Substitutions in a nanobody against a RelE/ParE family toxin

The target was a type II toxin-antitoxin system RelE/ParE family toxin from Pseudomonadaceae.

Target sequence: MSKSIRLRPEVEAELEAAIDWYEACAPGLGSDFIRAVEASLASIERNPEYYQIVFDTARRALLRRFPYALIYSIEPDAIVIVACLHTRQNPDRWQQRVE

Starting nanobody, numbered sequentially along the chain: QVQLQESGGGLVQAGGSLRLSCAGSGRPLSDYIVAWFRQAPGKEREFVSSIMVRLNLEVYRDSVKGRFTIARDNAANAVYLQMNSLKPEDTAVYYCAAREFGKDYDYWGQGTQVTVSS

Co-folded model of the target and the binder:
Amino acid sequence: MSKSIRLRPEVEAELEAAIDWYEACAPGLGSDFIRAVEASLASIERNPEYYQIVFDTARRALLRRFPYALIYSIEPDAIVIVACLHTRQNPDRWQQRVE
Amino acid sequence: QVQLQESGGGLVQAGGSLRLSCAGSGRPLSDYIVAWFRQAPGKEREFVSSIMVRLNLEVYRDSVKGRFTIARDNAANAVYLQMNSLKPEDTAVYYCAAREFGKDYDYWGQGTQVTVSS
């Protein structure tokens, strides 16, 4: 019984911004970023509790090849992605999204 | 260029369910963010739910969370909106729309009417 994956509203724009930025850097690099996100999502689905808690209930999964992380929480009916941000960004930017 | 066709609307009593379908042609929907919007008479069109189709990542407006479920079907090149526990305030024309990452919603279906009676 795998849980659905939902996004907090801010995350769609964060993913889009990163994808667009990398694709502008080089053709195909945005697709590589998408594949890294896919791999991290698959890892989270396989073992949602594997990654360490970094704030309250939120956990962090680093992307391969890219200096980005998915921040997520586990709810009874879903995995909720709270942020997709560059690893050097201030955690204050997403901590208030954790419920 | 992707073309979108909605179906599945109709008349239903409050508490009932409907499933809307958004069929894509011309391009795979996995290239897009696909969203459902709705517009009631005299009101602004409003966002209902979206899915980043390739990543299978879902977004919902708060008022439909827990009642509506968006889903993809890549083999059929379609996106669905399962609407449960329908309320009269859900009455609207529902539109399927698609956009590329970082762009506005440029591709729209013609809409399907959903009417929820008390």

All structures and effects below were computed, and none was confirmed by experiment.

Round 1 tried N56S in CDR2, and binding was predicted to be comparable. Asparagine and serine both only grazed target I5, which suggested that neither small polar side chain contributed much. Binder L55 lost its contact with target I34 at no evident cost. The starting design remained the incumbent.

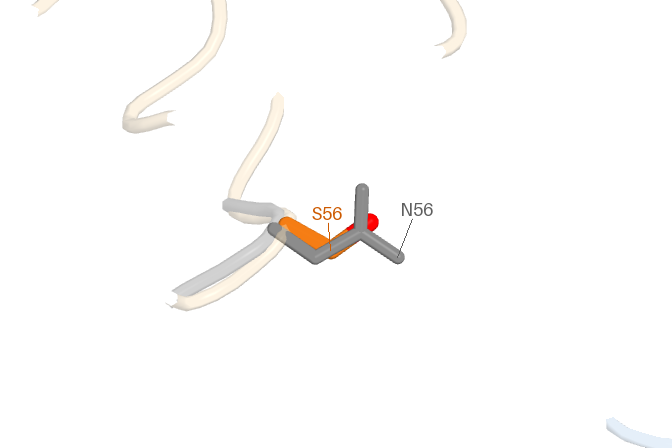
N56S, with no target residue near enough to draw; close-ups show the old side chain in gray, the new one in orange and target residues in blue. Throughout, dashed lines are the polar contacts of just the one model drawn; the text goes by what most predictions agree on, which may be fewer bonds.

In round 2, according to the model, R54Y+D104P increased binding, and the pair was carried forward. In CDR2, R54 had formed a salt bridge with target E38 but sat near the like-charged target R35. Tyrosine kept the packing on target I34 and E38 and hydrogen-bonded to E38, plausibly relieving the repulsion. Position 104 in CDR3 made no steady contact either way, and binder G102 lost its backbone hydrogen bond to target E16. Neither substitution could be credited alone.

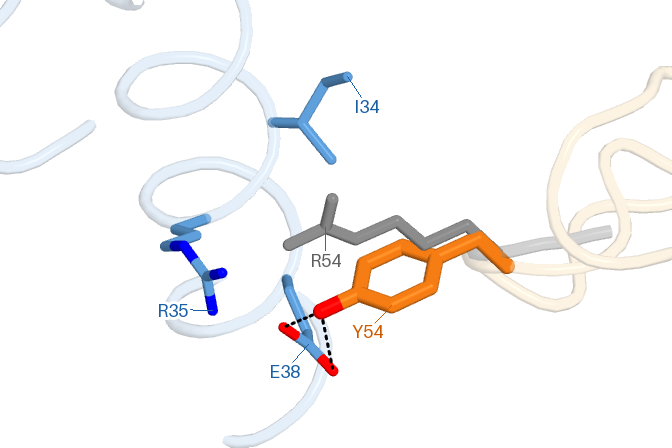
R54Y beside target I34, R35 and E38.

Round 3's variant, F101Y in CDR3, was predicted to enhance affinity and became the incumbent. Both rings lay against target E16, I19 and I34, and binder G102 regained its backbone hydrogen bond to E16. A ring with a polar tip may have better suited this partly greasy, partly charged surface.

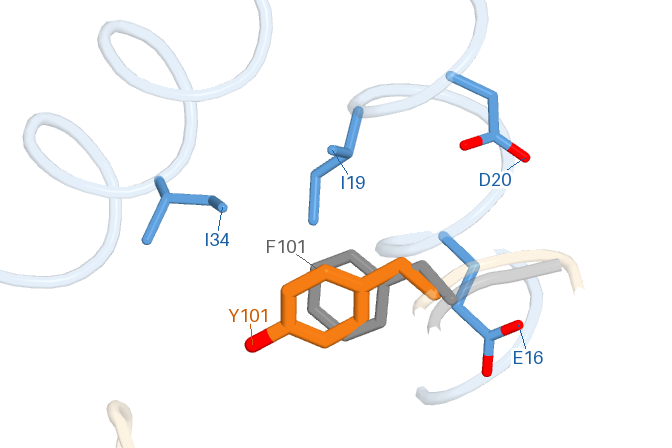
F101Y with target E16, I19, D20 and I34.

As for E58K in round 4, the binder was expected to bind far worse. The backbone of this CDR2 residue had hydrogen-bonded to the backbone of target strand residues I5 and L7, and with lysine only the L7 bond remained. A positive charge near target R6 may have disturbed the pairing.

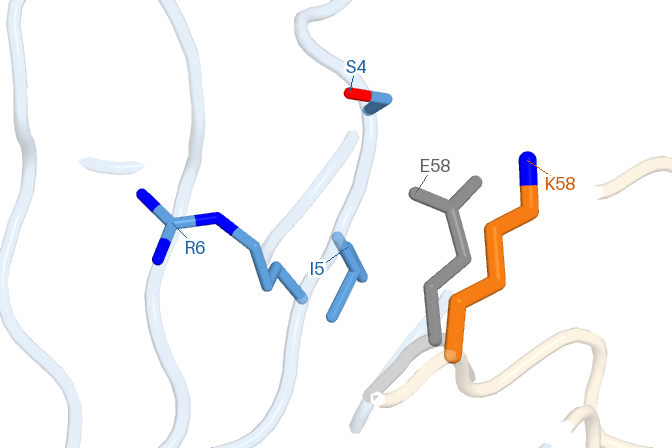
E58K alongside target S4, I5 and R6.

With Y54N+L55M in round 5, both in CDR2, predicted binding was much poorer. Asparagine only skimmed target I34 and E38, without tyrosine's hydrogen bond. Methionine kept leucine's contacts with target I34, V37 and E38 but not L41, and binder Y101 came off I34. Thinner coverage of this helix was a likely cause, though the blame could not be divided.

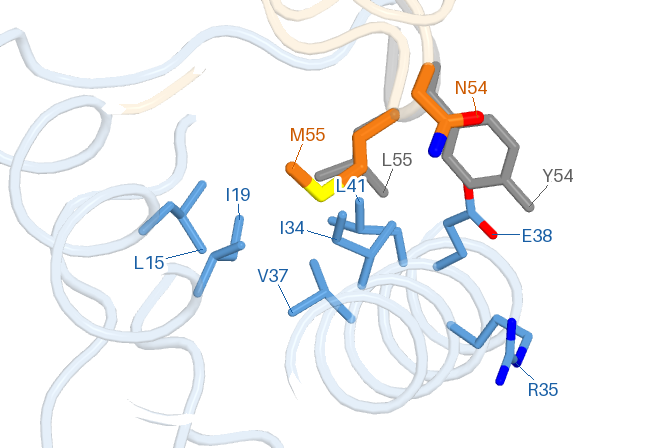
Y54N+L55M among target L15, I19, I34, R35, V37, E38 and L41.

In round 6, the model indicated that L57A in CDR2 increased binding, and it was kept. Leucine had touched target I5, L7 and L41, whereas alanine reached only L7, and binder Y54 also lost its hydrogen bond to target E38. These losses did not explain the gain. Possibly the smaller side chain let the loop settle more easily against the target strand.

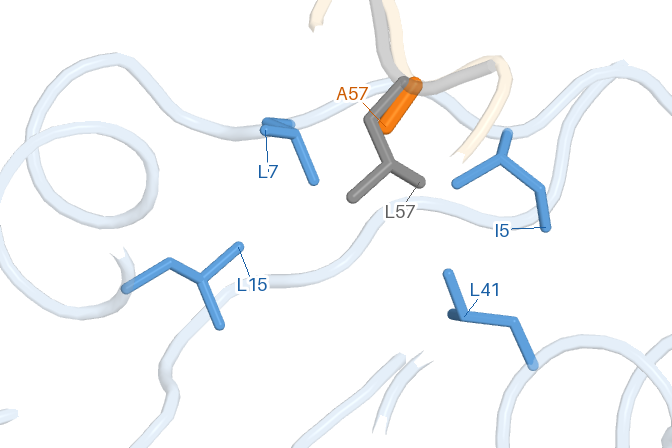
L57A with target I5, L7, L15 and L41.

The round 7 variant, Y54G, was predicted to lower affinity. The incumbent's tyrosine rested on target I34, R35 and E38, while glycine hardly reached E38, and neighboring binder L55 lost I34. Removing the ring apparently gave up useful packing against the helix.

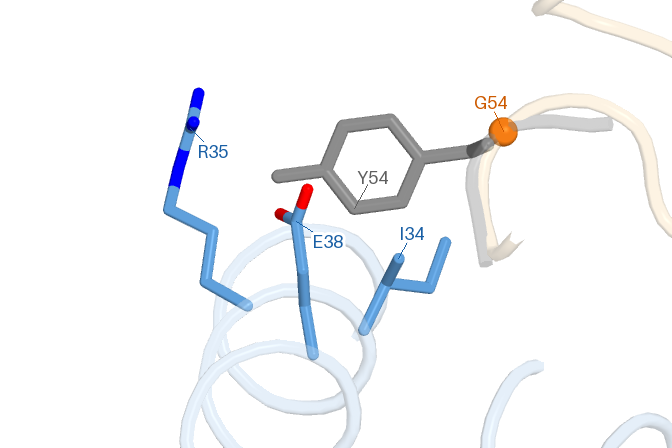
Y54G next to target I34, R35 and E38.

As for Y54W in round 8, the modelled binder ended up binding far worse. Despite its size, tryptophan only brushed target I34 and E38. Binder L55 and Y101 both lost target I34, and binder I33 in CDR1 lost target E16. The site seemed to depend on tyrosine's particular fit, which a larger aromatic did not reproduce.

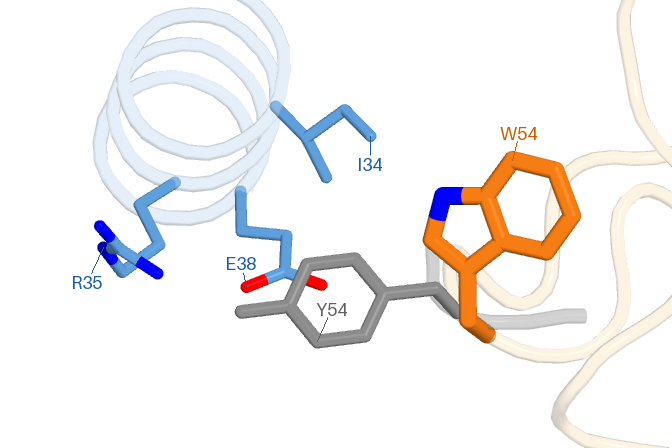
Y54W against target I34, R35 and E38.

With S50Y in CDR2 in round 9, binding was predicted to be far poorer. Serine had hydrogen-bonded to target E12, but the variant could not be placed on the target with confidence, so its contacts were unknown. A bulky ring probably had no room at this short polar contact.

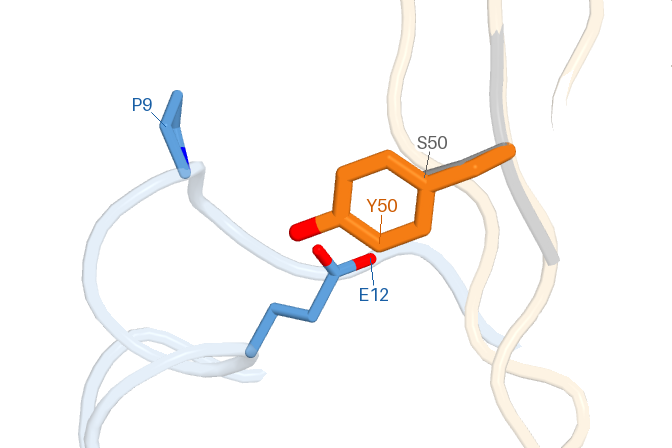
S50Y laid onto the earlier design's pose, with target P9 and E12.

In round 10, according to the model, L55I+R99H sharply decreased binding, and no reliable complex emerged. L55 had packed on target I34, V37, E38 and L41, while R99 in CDR3 had formed salt bridges with target E12 and E16. Histidine is shorter and mostly neutral, and isoleucine branches closer to the backbone than leucine, so either substitution could have been responsible.

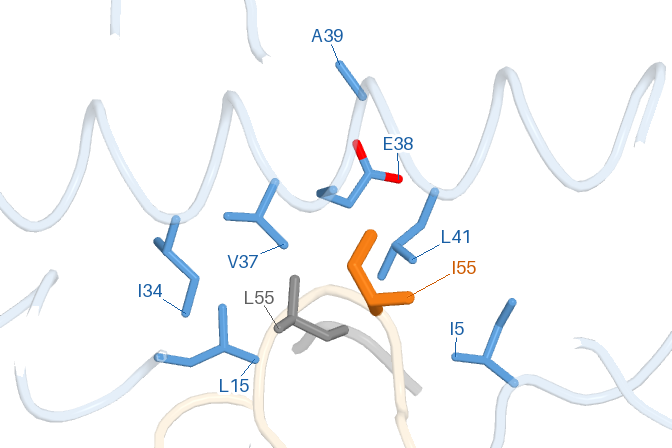
L55I laid onto the earlier design's pose, with target I5, L15, I34, V37, E38, A39 and L41.

Round 11's variant, G102P in CDR3, was computed to be strongly affinity-lowering. Glycine had lightly touched target E16 and D20, and proline held no stable contact. Binder D62 gained a salt bridge to target R8, and binder Y101 a hydrogen bond to the target E16 backbone. However, binder I33 lost target E12 and E16, and binder L55 lost target I34. Proline's rigid backbone may have bent the loop and shifted the binder.

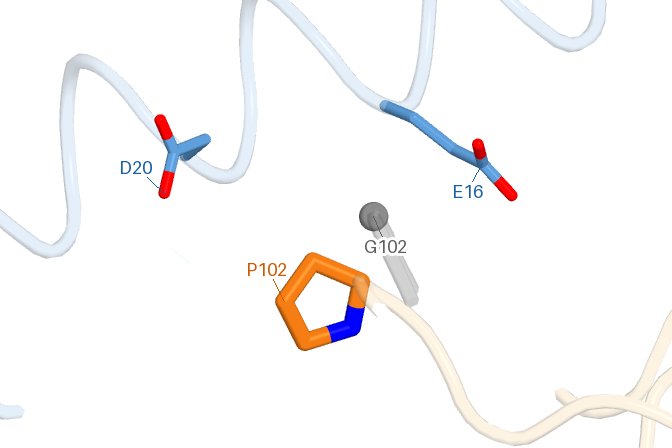
G102P near target E16 and D20.

As for G102M in round 12, the binder was expected to bind much worse. Methionine packed on target D20, and binder framework residue K65 gained a salt bridge to target E99. Meanwhile binder I33 lost target E12 and E16, and binder M52 in CDR2 lost target L15. The new peripheral contacts seemed a poor exchange for this central packing.

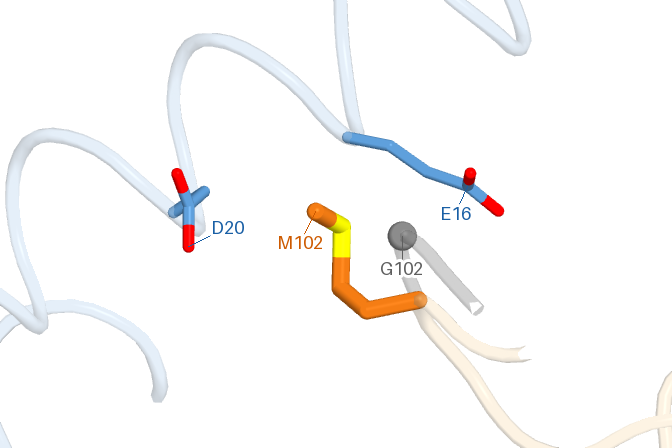
G102M beside target E16 and D20.

With E58D in round 13, predicted binding was poorer. Aspartate kept the negative charge and both backbone hydrogen bonds to target I5 and L7, so the contacts did not account for the decline. Together with E58K, this suggested that length mattered as well as charge, perhaps because glutamate sits more readily in a strand.

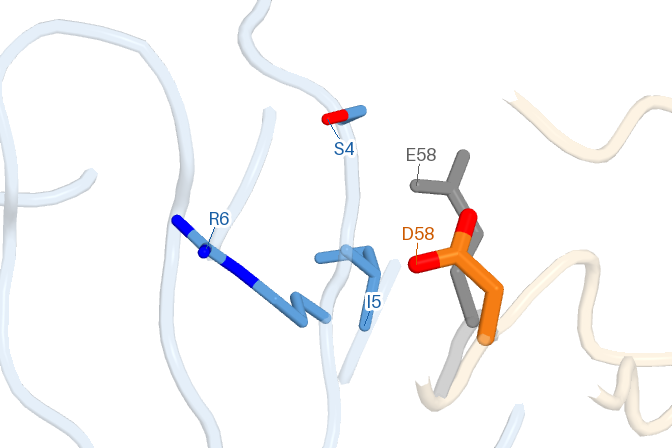
E58D with target S4, I5 and R6.

In round 14, the model had G102K leaving binding about unchanged, and the incumbent stayed. Lysine packed on target E16 and D20, which glycine had only grazed, and its backbone hydrogen-bonded to E16. The position could therefore take a long side chain. Positive charge may have made lysine more acceptable than methionine beside these acidic residues.

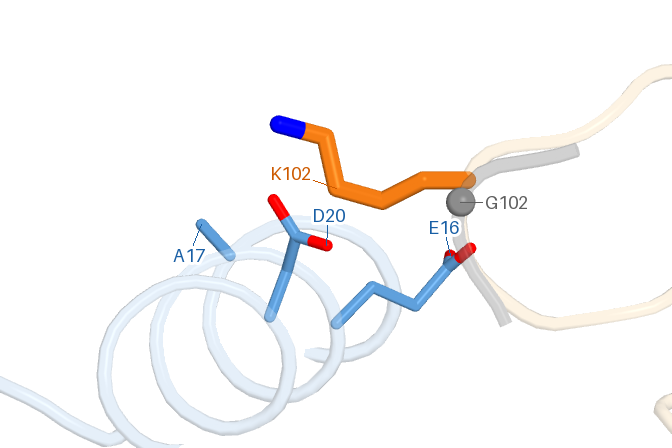
G102K with target E16, A17 and D20.

The round 15 variant, A57Q, was predicted to lower affinity greatly. Alanine had sat against target L7, and with glutamine the binding arrangement was uncertain. A longer, polar side chain was presumably ill suited to the hydrophobic patch of target I5, L7 and L41, where alanine had already outdone leucine.

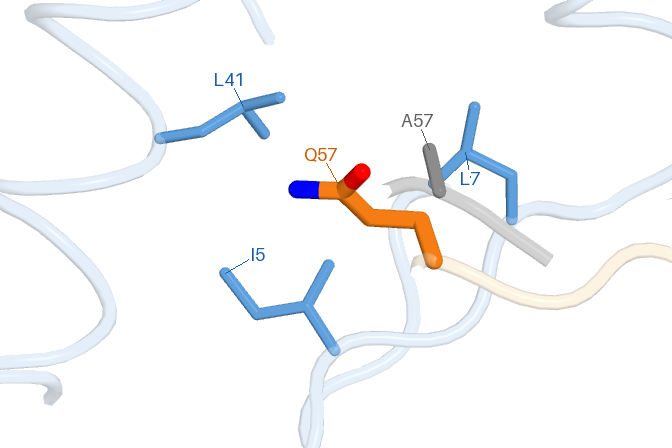
A57Q among target I5, L7 and L41.

As for S50N in round 16, the modelled binder ended up binding far worse. Asparagine hydrogen-bonded to target E12 as serine had, yet binder I33 lost target E12 and E16, and binder M52 lost target L15. Taken with S50Y, this suggested that even modest extra bulk here pushed the neighbors off the helix.

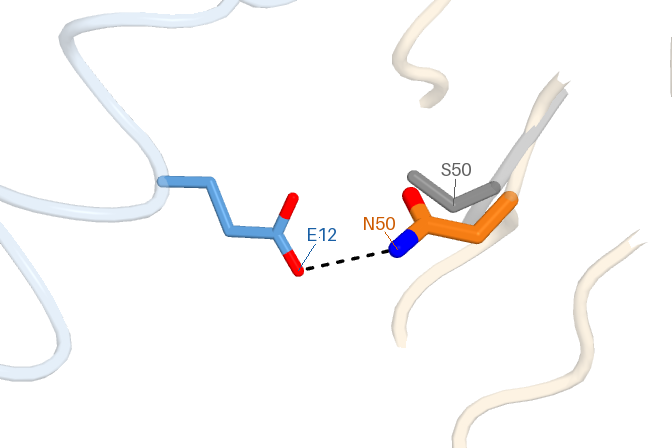
S50N facing target E12.

With R99K+G102Y in round 17, binding was predicted to be much poorer. Lysine kept the salt bridge to target E16 but not the one arginine had also made to E12. Tyrosine packed on target I19 and E23, and binder D62 gained a salt bridge to target R8, but binder I33 lost target E12 and E16, and binder M52 lost target L15. Arginine's broad head may be needed to span both glutamates, although the accompanying tyrosine left that unproven.

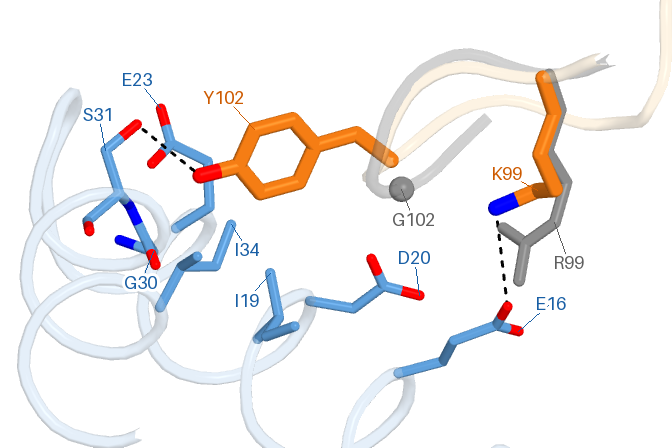
R99K+G102Y, with the old binder laid onto the new pose, and target E16, I19, D20, E23, G30, S31 and I34.

In round 18, according to the model, Y54V+L55Y greatly decreased binding, and the variant had no trustworthy pose. Y54 and L55 had together covered target I34, R35, V37, E38 and L41. Valine may have been too short to replace the ring, or tyrosine too large for leucine's place, but the two effects were not separated.

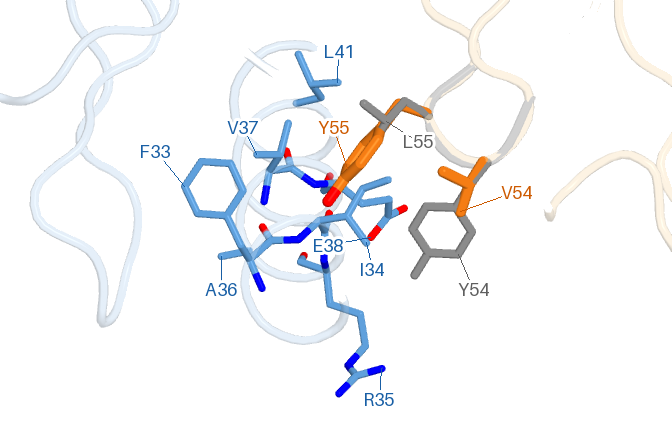
Y54V+L55Y laid onto the earlier design's pose, with target F33, I34, R35, A36, V37, E38 and L41.

The best design overall was the round 6 incumbent, carrying R54Y+L57A+F101Y+D104P. It had a confidently modelled interface and was predicted to bind far better than the start.

Final sequence: QVQLQESGGGLVQAGGSLRLSCAGSGRPLSDYIVAWFRQAPGKEREFVSSIMVYLNAEVYRDSVKGRFTIARDNAANAVYLQMNSLKPEDTAVYYCAAREYGKPYDYWGQGTQVTVSS

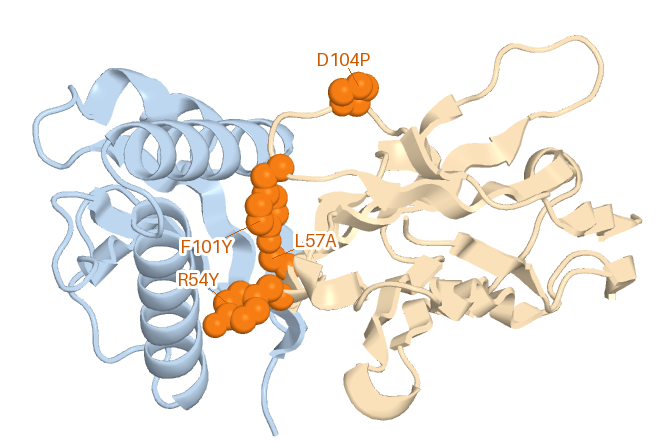
The final complex, with the target in pale blue, the binder in pale orange and the side chains that differ from the start as orange spheres.

At the target helix bearing E12, L15, E16 and I19, the predictions favored a small hydrogen-bonding serine at binder position 50, arginine at 99 bridging both glutamates, and tyrosine at 101 reaching across to target I34. Hydrophobic packing by binder I33 and M52 completed this site, and its loss repeatedly accompanied large predicted declines. On the helix from target I34 to L41, they favored tyrosine at binder 54 and retaining leucine at 55, although 55 was only changed in pairs. Along the target strand, they favored a small nonpolar alanine at binder 57 and glutamate at 58, paired through its backbone with target I5 and L7. Binder V59 lay on target L7, and framework Y60 and K65 on target R6.

The predictions argued against extra bulk at binder 50 and 57, glycine or tryptophan at 54, and a shortened or reversed charge at 58. Position 102 tolerated glycine or lysine but not proline or methionine, and 56 accepted asparagine or serine. New salt bridges at the margins did not compensate in the model for lost packing at the center.